# Side chains at a minibinder's interface with a MarR regulator

The target is a DNA-binding MarR family transcriptional regulator from Actinomycetes.

Target sequence: MYAMSSEGSFNELVHEPIRLRICGLLRAVDELDFAVLRDTLGISDAALSKHLKVLATAGFVTSKKIASEARADARRLTWLRLTDVGRGVFDDHIRALRKIAAGTDAFA

Starting binder sequence: MSERERKRLEEYMFLEFVVLNNRARKMLEEGHSEEEILRAVREFERKLEELGVDNPALKRHVEDLREFIEDFFR

Here is the predicted structure of the unmutated complex.
Amino acid sequence: MYAMSSEGSFNELVHEPIRLRICGLLRAVDELDFAVLRDTLGISDAALSKHLKVLATAGFVTSKKIASEARADARRLTWLRLTDVGRGVFDDHIRALRKIAAGTDAFA
Amino acid sequence: MSERERKRLEEYMFLEFVVLNNRARKMLEEGHSEEEILRAVREFERKLEELGVDNPALKRHVEDLREFIEDFFR
């Protein structure tokens, strides 16, 4: 029996470098504003929107419109967060990566 | 300091801003004073100056956050 392939669950959608960073940031905080996320990543609006669409279509990310209605400030604050499914998928992905990094060089 | 180290520092400060922004909004919801919240923003600004981090987008986000806080208490 070789090293168990069932350790965590590697996810190709999450492993893309930009999307991995997106999920990591959203895992670290409750919610994150689109513009802040864009600039933290150093990418364009279009690039971020494309990555978020991939994650949202997979059910990993959702958005919430937060308006300061008392102030009538129409700055649409699109807040992003991981869904429960997305959090689980990300945690499983990290678990799989950690097992890979811990090595499987125990073969004789 | 190498260019690579400068880039890492800049990325670190962006991450610190993400944390600050989330914290400031929670403090507003919890009824903290304007002075307490703005103190946290000023501490972040001082750290940017100390570390020589001069990033226009990050500075704009800090100013937007400050304006949002001040407007909230108007």

However plausible they look, the structures and binding effects described here are predictions, not measurements.

## Binder helices 1 and 3

Step 1. What does p.Asp64Thr, in binder helix 3, do to the starting design?

Prediction: It scores level with the start, which remains the current lead. The replacement removes a negative charge, but neither version can be placed reliably on the target, so there are no contacts to compare.

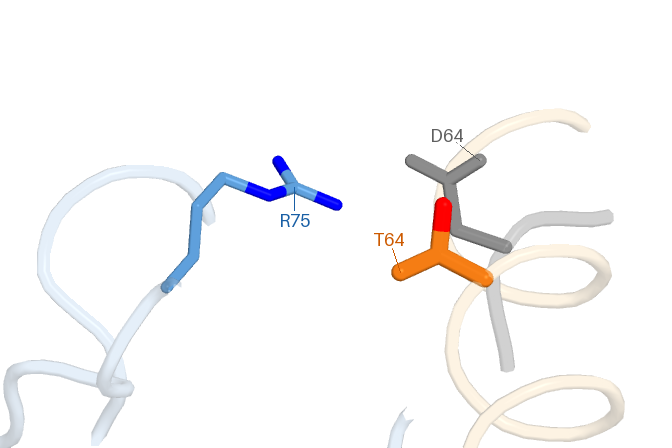
The p.Asp64Thr site with target Arg75, showing the old side chain in gray, the new one in orange and the target in blue. Each close-up shows one of several predicted models, with close polar atoms joined by dashes; only those that persist from model to model count as bonds in the text.

Step 2. How does p.Phe14Val, in binder helix 1, compare with the current lead?

Prediction: It scores below the lead, and Phe14 stays. Valine offers less nonpolar surface than an aromatic ring, which may matter, but the binding mode is uncertain both before and after the change.

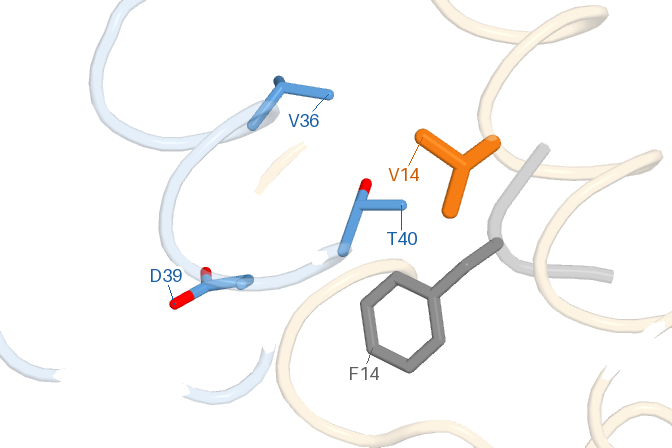
The p.Phe14Val site with target Val36, Asp39 and Thr40.

## Around the target's loops

Step 3. What follows from p.Asn22Ser, further along helix 1?

Prediction: The variant scores above the start and becomes the current lead. The binder now has a well-defined position in the model, with its Ser22 resting against Val29 in a target loop. The shorter side chain may fit beside this loop more easily than asparagine does.

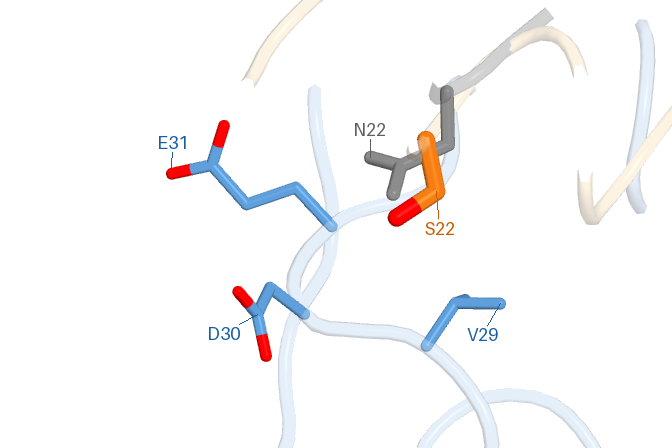
The p.Asn22Ser replacement with target Val29, Asp30 and Glu31.

Step 4. How does the binder respond to p.Arg25Lys in helix 1?

Prediction: It scores far above the current lead, and Lys25 is carried forward. Binder Arg25 forms a salt bridge with target Glu31 and lies against Trp79 on a target strand. Lysine keeps only the tryptophan contact in this model. Its slimmer chain may suit the indole ring, but the contacts do not account for so large a gain.

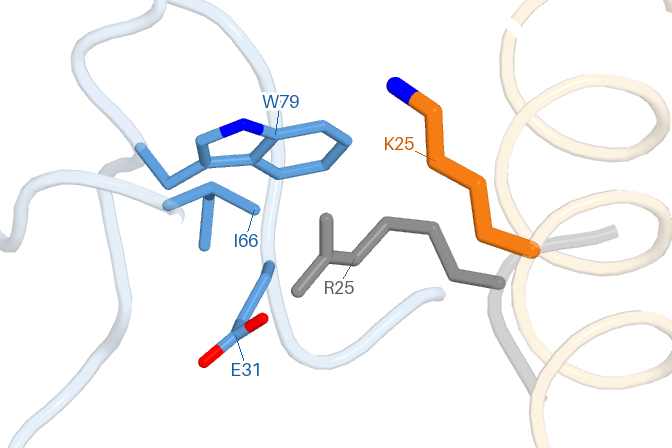
The p.Arg25Lys replacement with target Glu31, Ile66 and Trp79.

Step 5. What is the effect of p.Asp71Asn, near the end of helix 3?

Prediction: This design scores far below the current lead, so Asp71 is retained. The binder's aspartate sits against Ala70 in a target loop, whereas asparagine only grazes it. Since the two side chains are similar in size, the lost negative charge may contribute, although no salt bridge is seen to support that explanation.

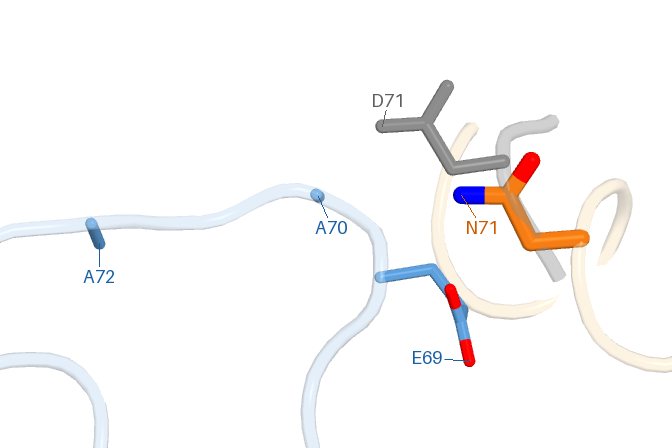
The p.Asp71Asn site with target Glu69, Ala70 and Ala72.

Step 6. Where does p.Val19Lys + p.Glu70Arg, in helices 1 and 3 respectively, place the design?

Prediction: The pair scores above the current lead, and both replacements are kept. Binder residue 19 just brushes target Val29 as either valine or lysine, and binder residue 70 has no consistent partner in either form. The added positive charge might suit the acidic residues at the target site. The contacts offer no explanation, however, and neither replacement can be credited alone.

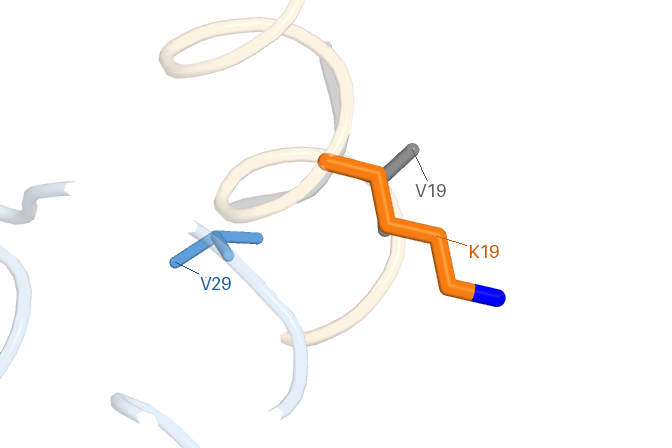
The p.Val19Lys replacement with target Val29.

Step 7. What happens with p.Phe14Leu + p.Ser22Asn, both in helix 1?

Prediction: Together they score far below the current lead and are dropped. In the lead, binder Phe14 lies against Asp39 and Thr40 on a target helix, while binder Ser22 meets target Val29. The variant has no dependable placement. Restoring asparagine undoes step 3 and probably contributes, but the cost of losing the aromatic ring cannot be separated from it.

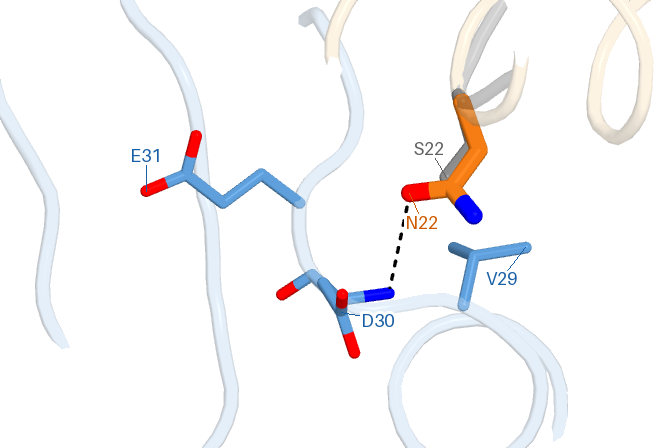
The p.Ser22Asn replacement with target Val29, Asp30 and Glu31.

## Along binder helix 3

Step 8. How does p.His61Lys fare?

Prediction: It scores far below the current lead, which keeps His61. The binder's histidine nestles against Ala35, Val36 and Asp39 of a target helix and hydrogen-bonds to that aspartate. With lysine, the model no longer settles on a binding mode. Although lysine could in principle pair with aspartate, a flexible charged chain seems a poor substitute for a compact ring that supplies both packing and a hydrogen bond.

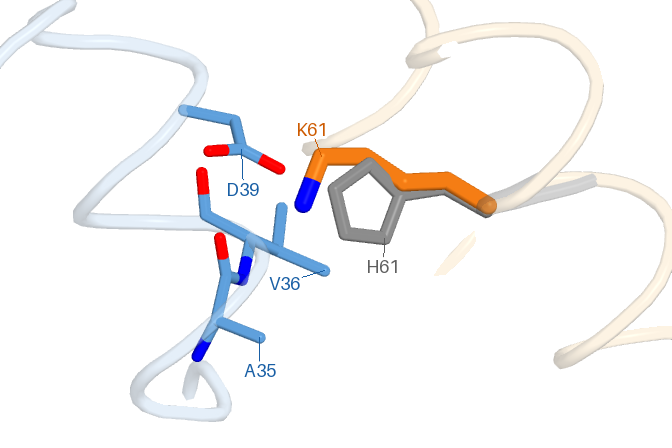
The p.His61Lys variant laid onto the earlier design's pose, with target Ala35, Val36 and Asp39.

Step 9. What does p.Asp64Thr do when made in the current lead?

Prediction: This time it scores above the lead and is adopted. Binder Asp64 has no lasting contact, but Thr64 packs against Leu77 on a target strand, and binder Glu67 gains a salt bridge with target Arg75. Threonine's methyl group plausibly suits leucine better than a carboxylate does. The contrast with step 1 suggests that this benefit depends on the rest of the binder already being seated.

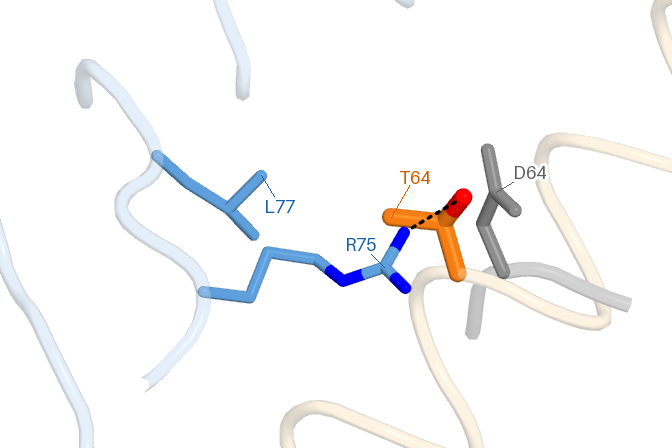
The p.Asp64Thr replacement with target Arg75 and Leu77.

## The target-facing side of helix 1

Step 10. How does p.Val18Tyr change the design's standing?

Prediction: The variant scores below the current lead, so Val18 remains. Binder Val18 contacts target Leu32 and Thr40. Tyrosine keeps both, reaches target Leu25, Val29 and Val36, and hydrogen-bonds to Thr40. Nearby, binder Asn21 gains hydrogen bonds to target Trp79, and binder Ser22 shifts its packing from target Val29 to Glu31. Binder Phe14, however, loses target Asp39 and Thr40. The larger ring appears to make its contacts at the expense of its neighbours' fit.

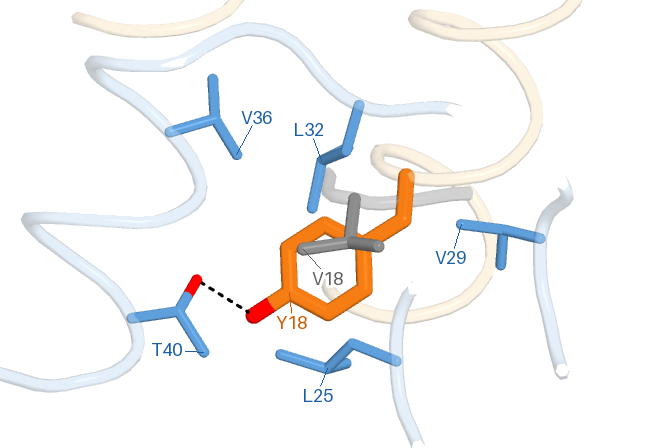
The p.Val18Tyr site with target Leu25, Val29, Leu32, Val36 and Thr40.

Step 11. What comes of p.Asn21Val?

Prediction: Valine scores far below the current lead and is not kept. Binder Asn21 fits against target Leu32 and Trp79 and hydrogen-bonds to the backbone of target Asp33. Valine retains only the tryptophan contact. Binder Ser22 also loses the hydrogen bonds it makes in this lead to the backbone of target Asp30 and Glu31. Binder Val18 gains target Val29, and binder Lys25 is no longer close to the like charge of target Lys64, but these changes apparently cannot repay the lost polar network.

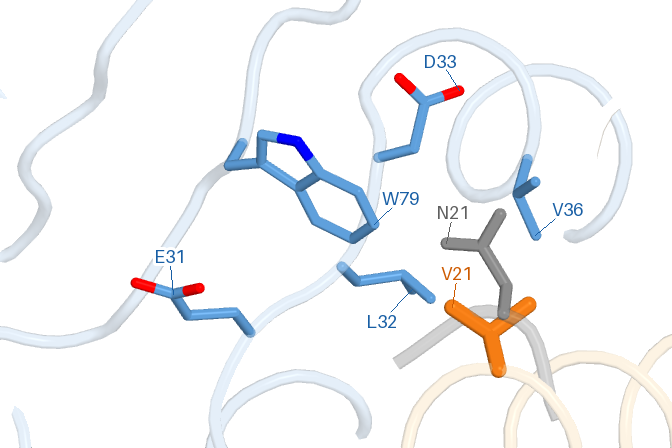
The p.Asn21Val site with target Glu31, Leu32, Asp33, Val36 and Trp79.

Step 12. How does p.Asn21Ile + p.His61Tyr, spanning helices 1 and 3, compare?

Prediction: The combination scores far below the current lead and is set aside. It removes the binder side chains that hydrogen-bond to the target's Asp33 backbone and to its Asp39, and no reliable complex emerges. Isoleucine has no polar group, and tyrosine is bulkier than histidine, so either replacement or both could be responsible.

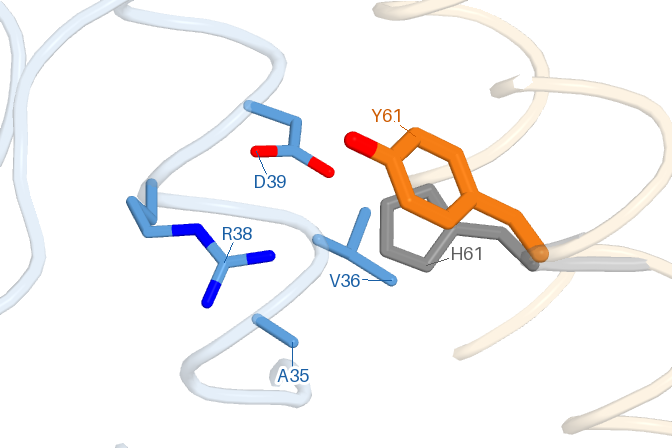
The p.His61Tyr replacement laid onto the earlier design's pose, with target Ala35, Val36, Arg38 and Asp39.

Step 13. What is the result of p.Ser22Lys?

Prediction: With lysine the design scores far below the current lead, and Ser22 stays. The binder's serine touches target Val29 and bonds to the backbone of Asp30 and Glu31, while the variant's position on the target is unresolved. An acidic loop might seem to invite lysine, but serine engages its backbone at short range, where a long side chain probably cannot fit.

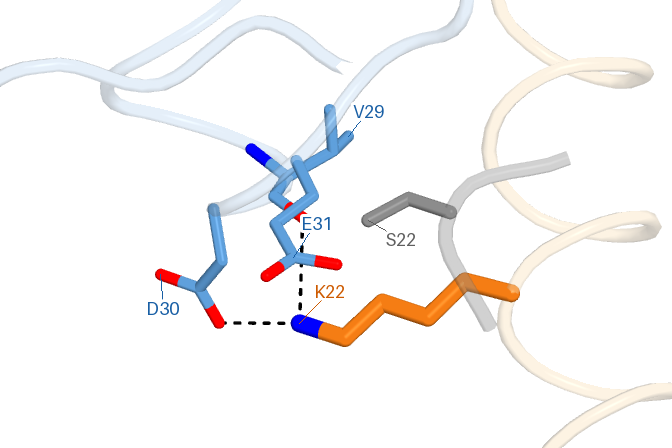
The p.Ser22Lys replacement with target Val29, Asp30 and Glu31.

Step 14. Where does p.Lys25Val leave the binder?

Prediction: It scores far below the current lead, which is unchanged. In this lead, binder Lys25 forms a salt bridge with target Glu31 and rests on Trp79, though it also lies near the positive target Lys64. Valine preserves only the tryptophan contact, and binder Val18 picks up target Val29. The long, positively charged side chain seems to be worth more than relief from the nearby like charge.

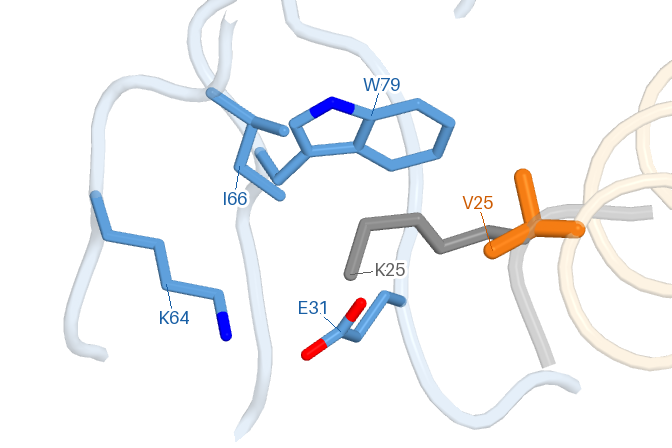
The p.Lys25Val site with target Glu31, Lys64, Ile66 and Trp79.

Step 15. What do the replacements p.Asn21Asp + p.Ser22Asn do together?

Prediction: They score far below the current lead, and neither is carried forward. Binder Asp21 only skims target Asp33, giving up the backbone hydrogen bond and the packing on Leu32 and Trp79. Binder Asn22 still meets target Val29 and bonds to the Glu31 backbone, but loses the bond to Asp30. Binder Val18 trades target Thr40 for Val29, and binder Lys25 parts from target Glu31 and Lys64. A new negative charge beside an acidic loop is a likely liability, though this pair does not isolate it.

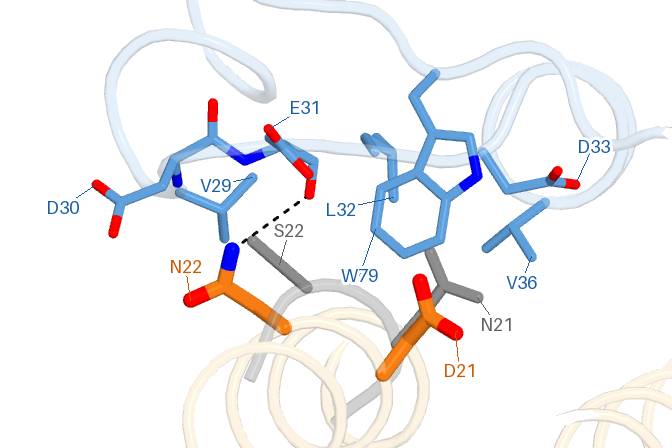
The p.Asn21Asp + p.Ser22Asn pair with target Val29 through Asp33, Val36 and Trp79.

## The binder's C-terminal loop

Step 16. What does p.Arg74Lys do at the tip of the binder?

Prediction: It scores about the same as the current lead, which keeps Arg74. The binder's arginine touches target Ala70 but sits near the positive target Arg71. Lysine makes no persistent contact, while binder Lys25 gains packing against target Glu31. Small gains and losses may cancel, or this position may simply contribute little.

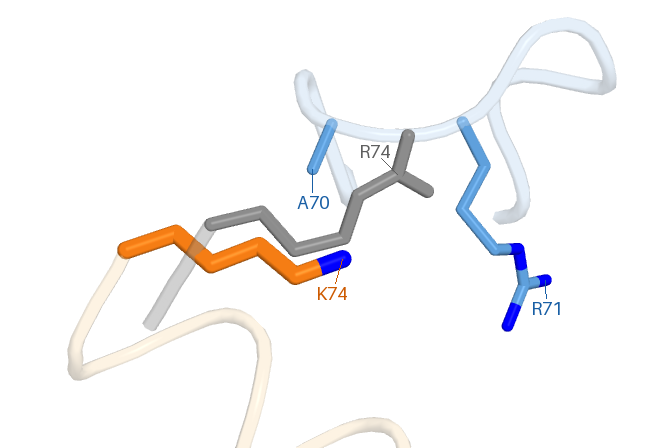
The p.Arg74Lys replacement with target Ala70 and Arg71.

## The interface as a whole

The best design overall is the lead from step 9, which carries p.Val19Lys + p.Asn22Ser + p.Arg25Lys + p.Asp64Thr + p.Glu70Arg. It scores far above the start, and its interface is modelled with confidence.

Final binder sequence: MSERERKRLEEYMFLEFVKLNSRAKKMLEEGHSEEEILRAVREFERKLEELGVDNPALKRHVETLREFIRDFFR

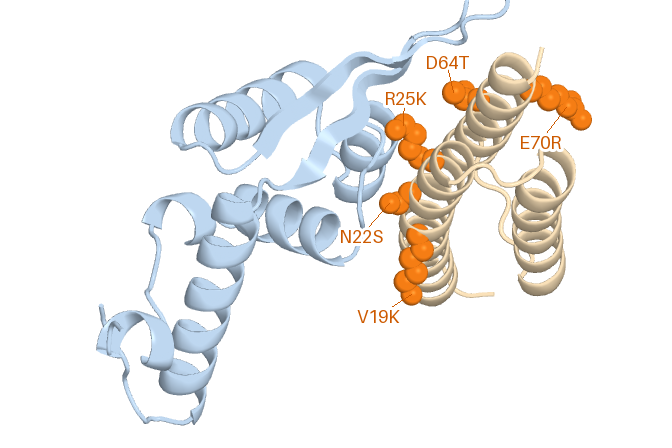
The whole final complex, with the target in pale blue, the binder in pale orange and the side chains that differ from the start as orange spheres.

On binder helix 1, the predictions favor short, neutral polar side chains that reach the backbone of the target's loop from Asp30 to Asp33: asparagine at position 21 and serine at 22. They prefer lysine at binder position 25, beside target Glu31 and Trp79, over either arginine or valine. Nonpolar packing comes from binder Phe14, a compact Val18, and Phe17, which lies on target Val36 and is not varied here.

On helix 3, they favor histidine at position 61 against the target helix, threonine at 64 beside target Leu77, and aspartate at 71, which touches target Ser68 in the final model. Binder Glu67 pairs with target Arg75, and binder Phe68 covers target Ile66, Leu77 and Trp79, though neither position is tested.

The predictions argue against tyrosine's bulk at binder position 18, nonpolar side chains at 21 and longer ones at 22. They also discourage placing lysine at 22 or 61 merely because an acidic target residue is nearby, since close fit and hydrogen bonding appear to matter more there than opposite charge.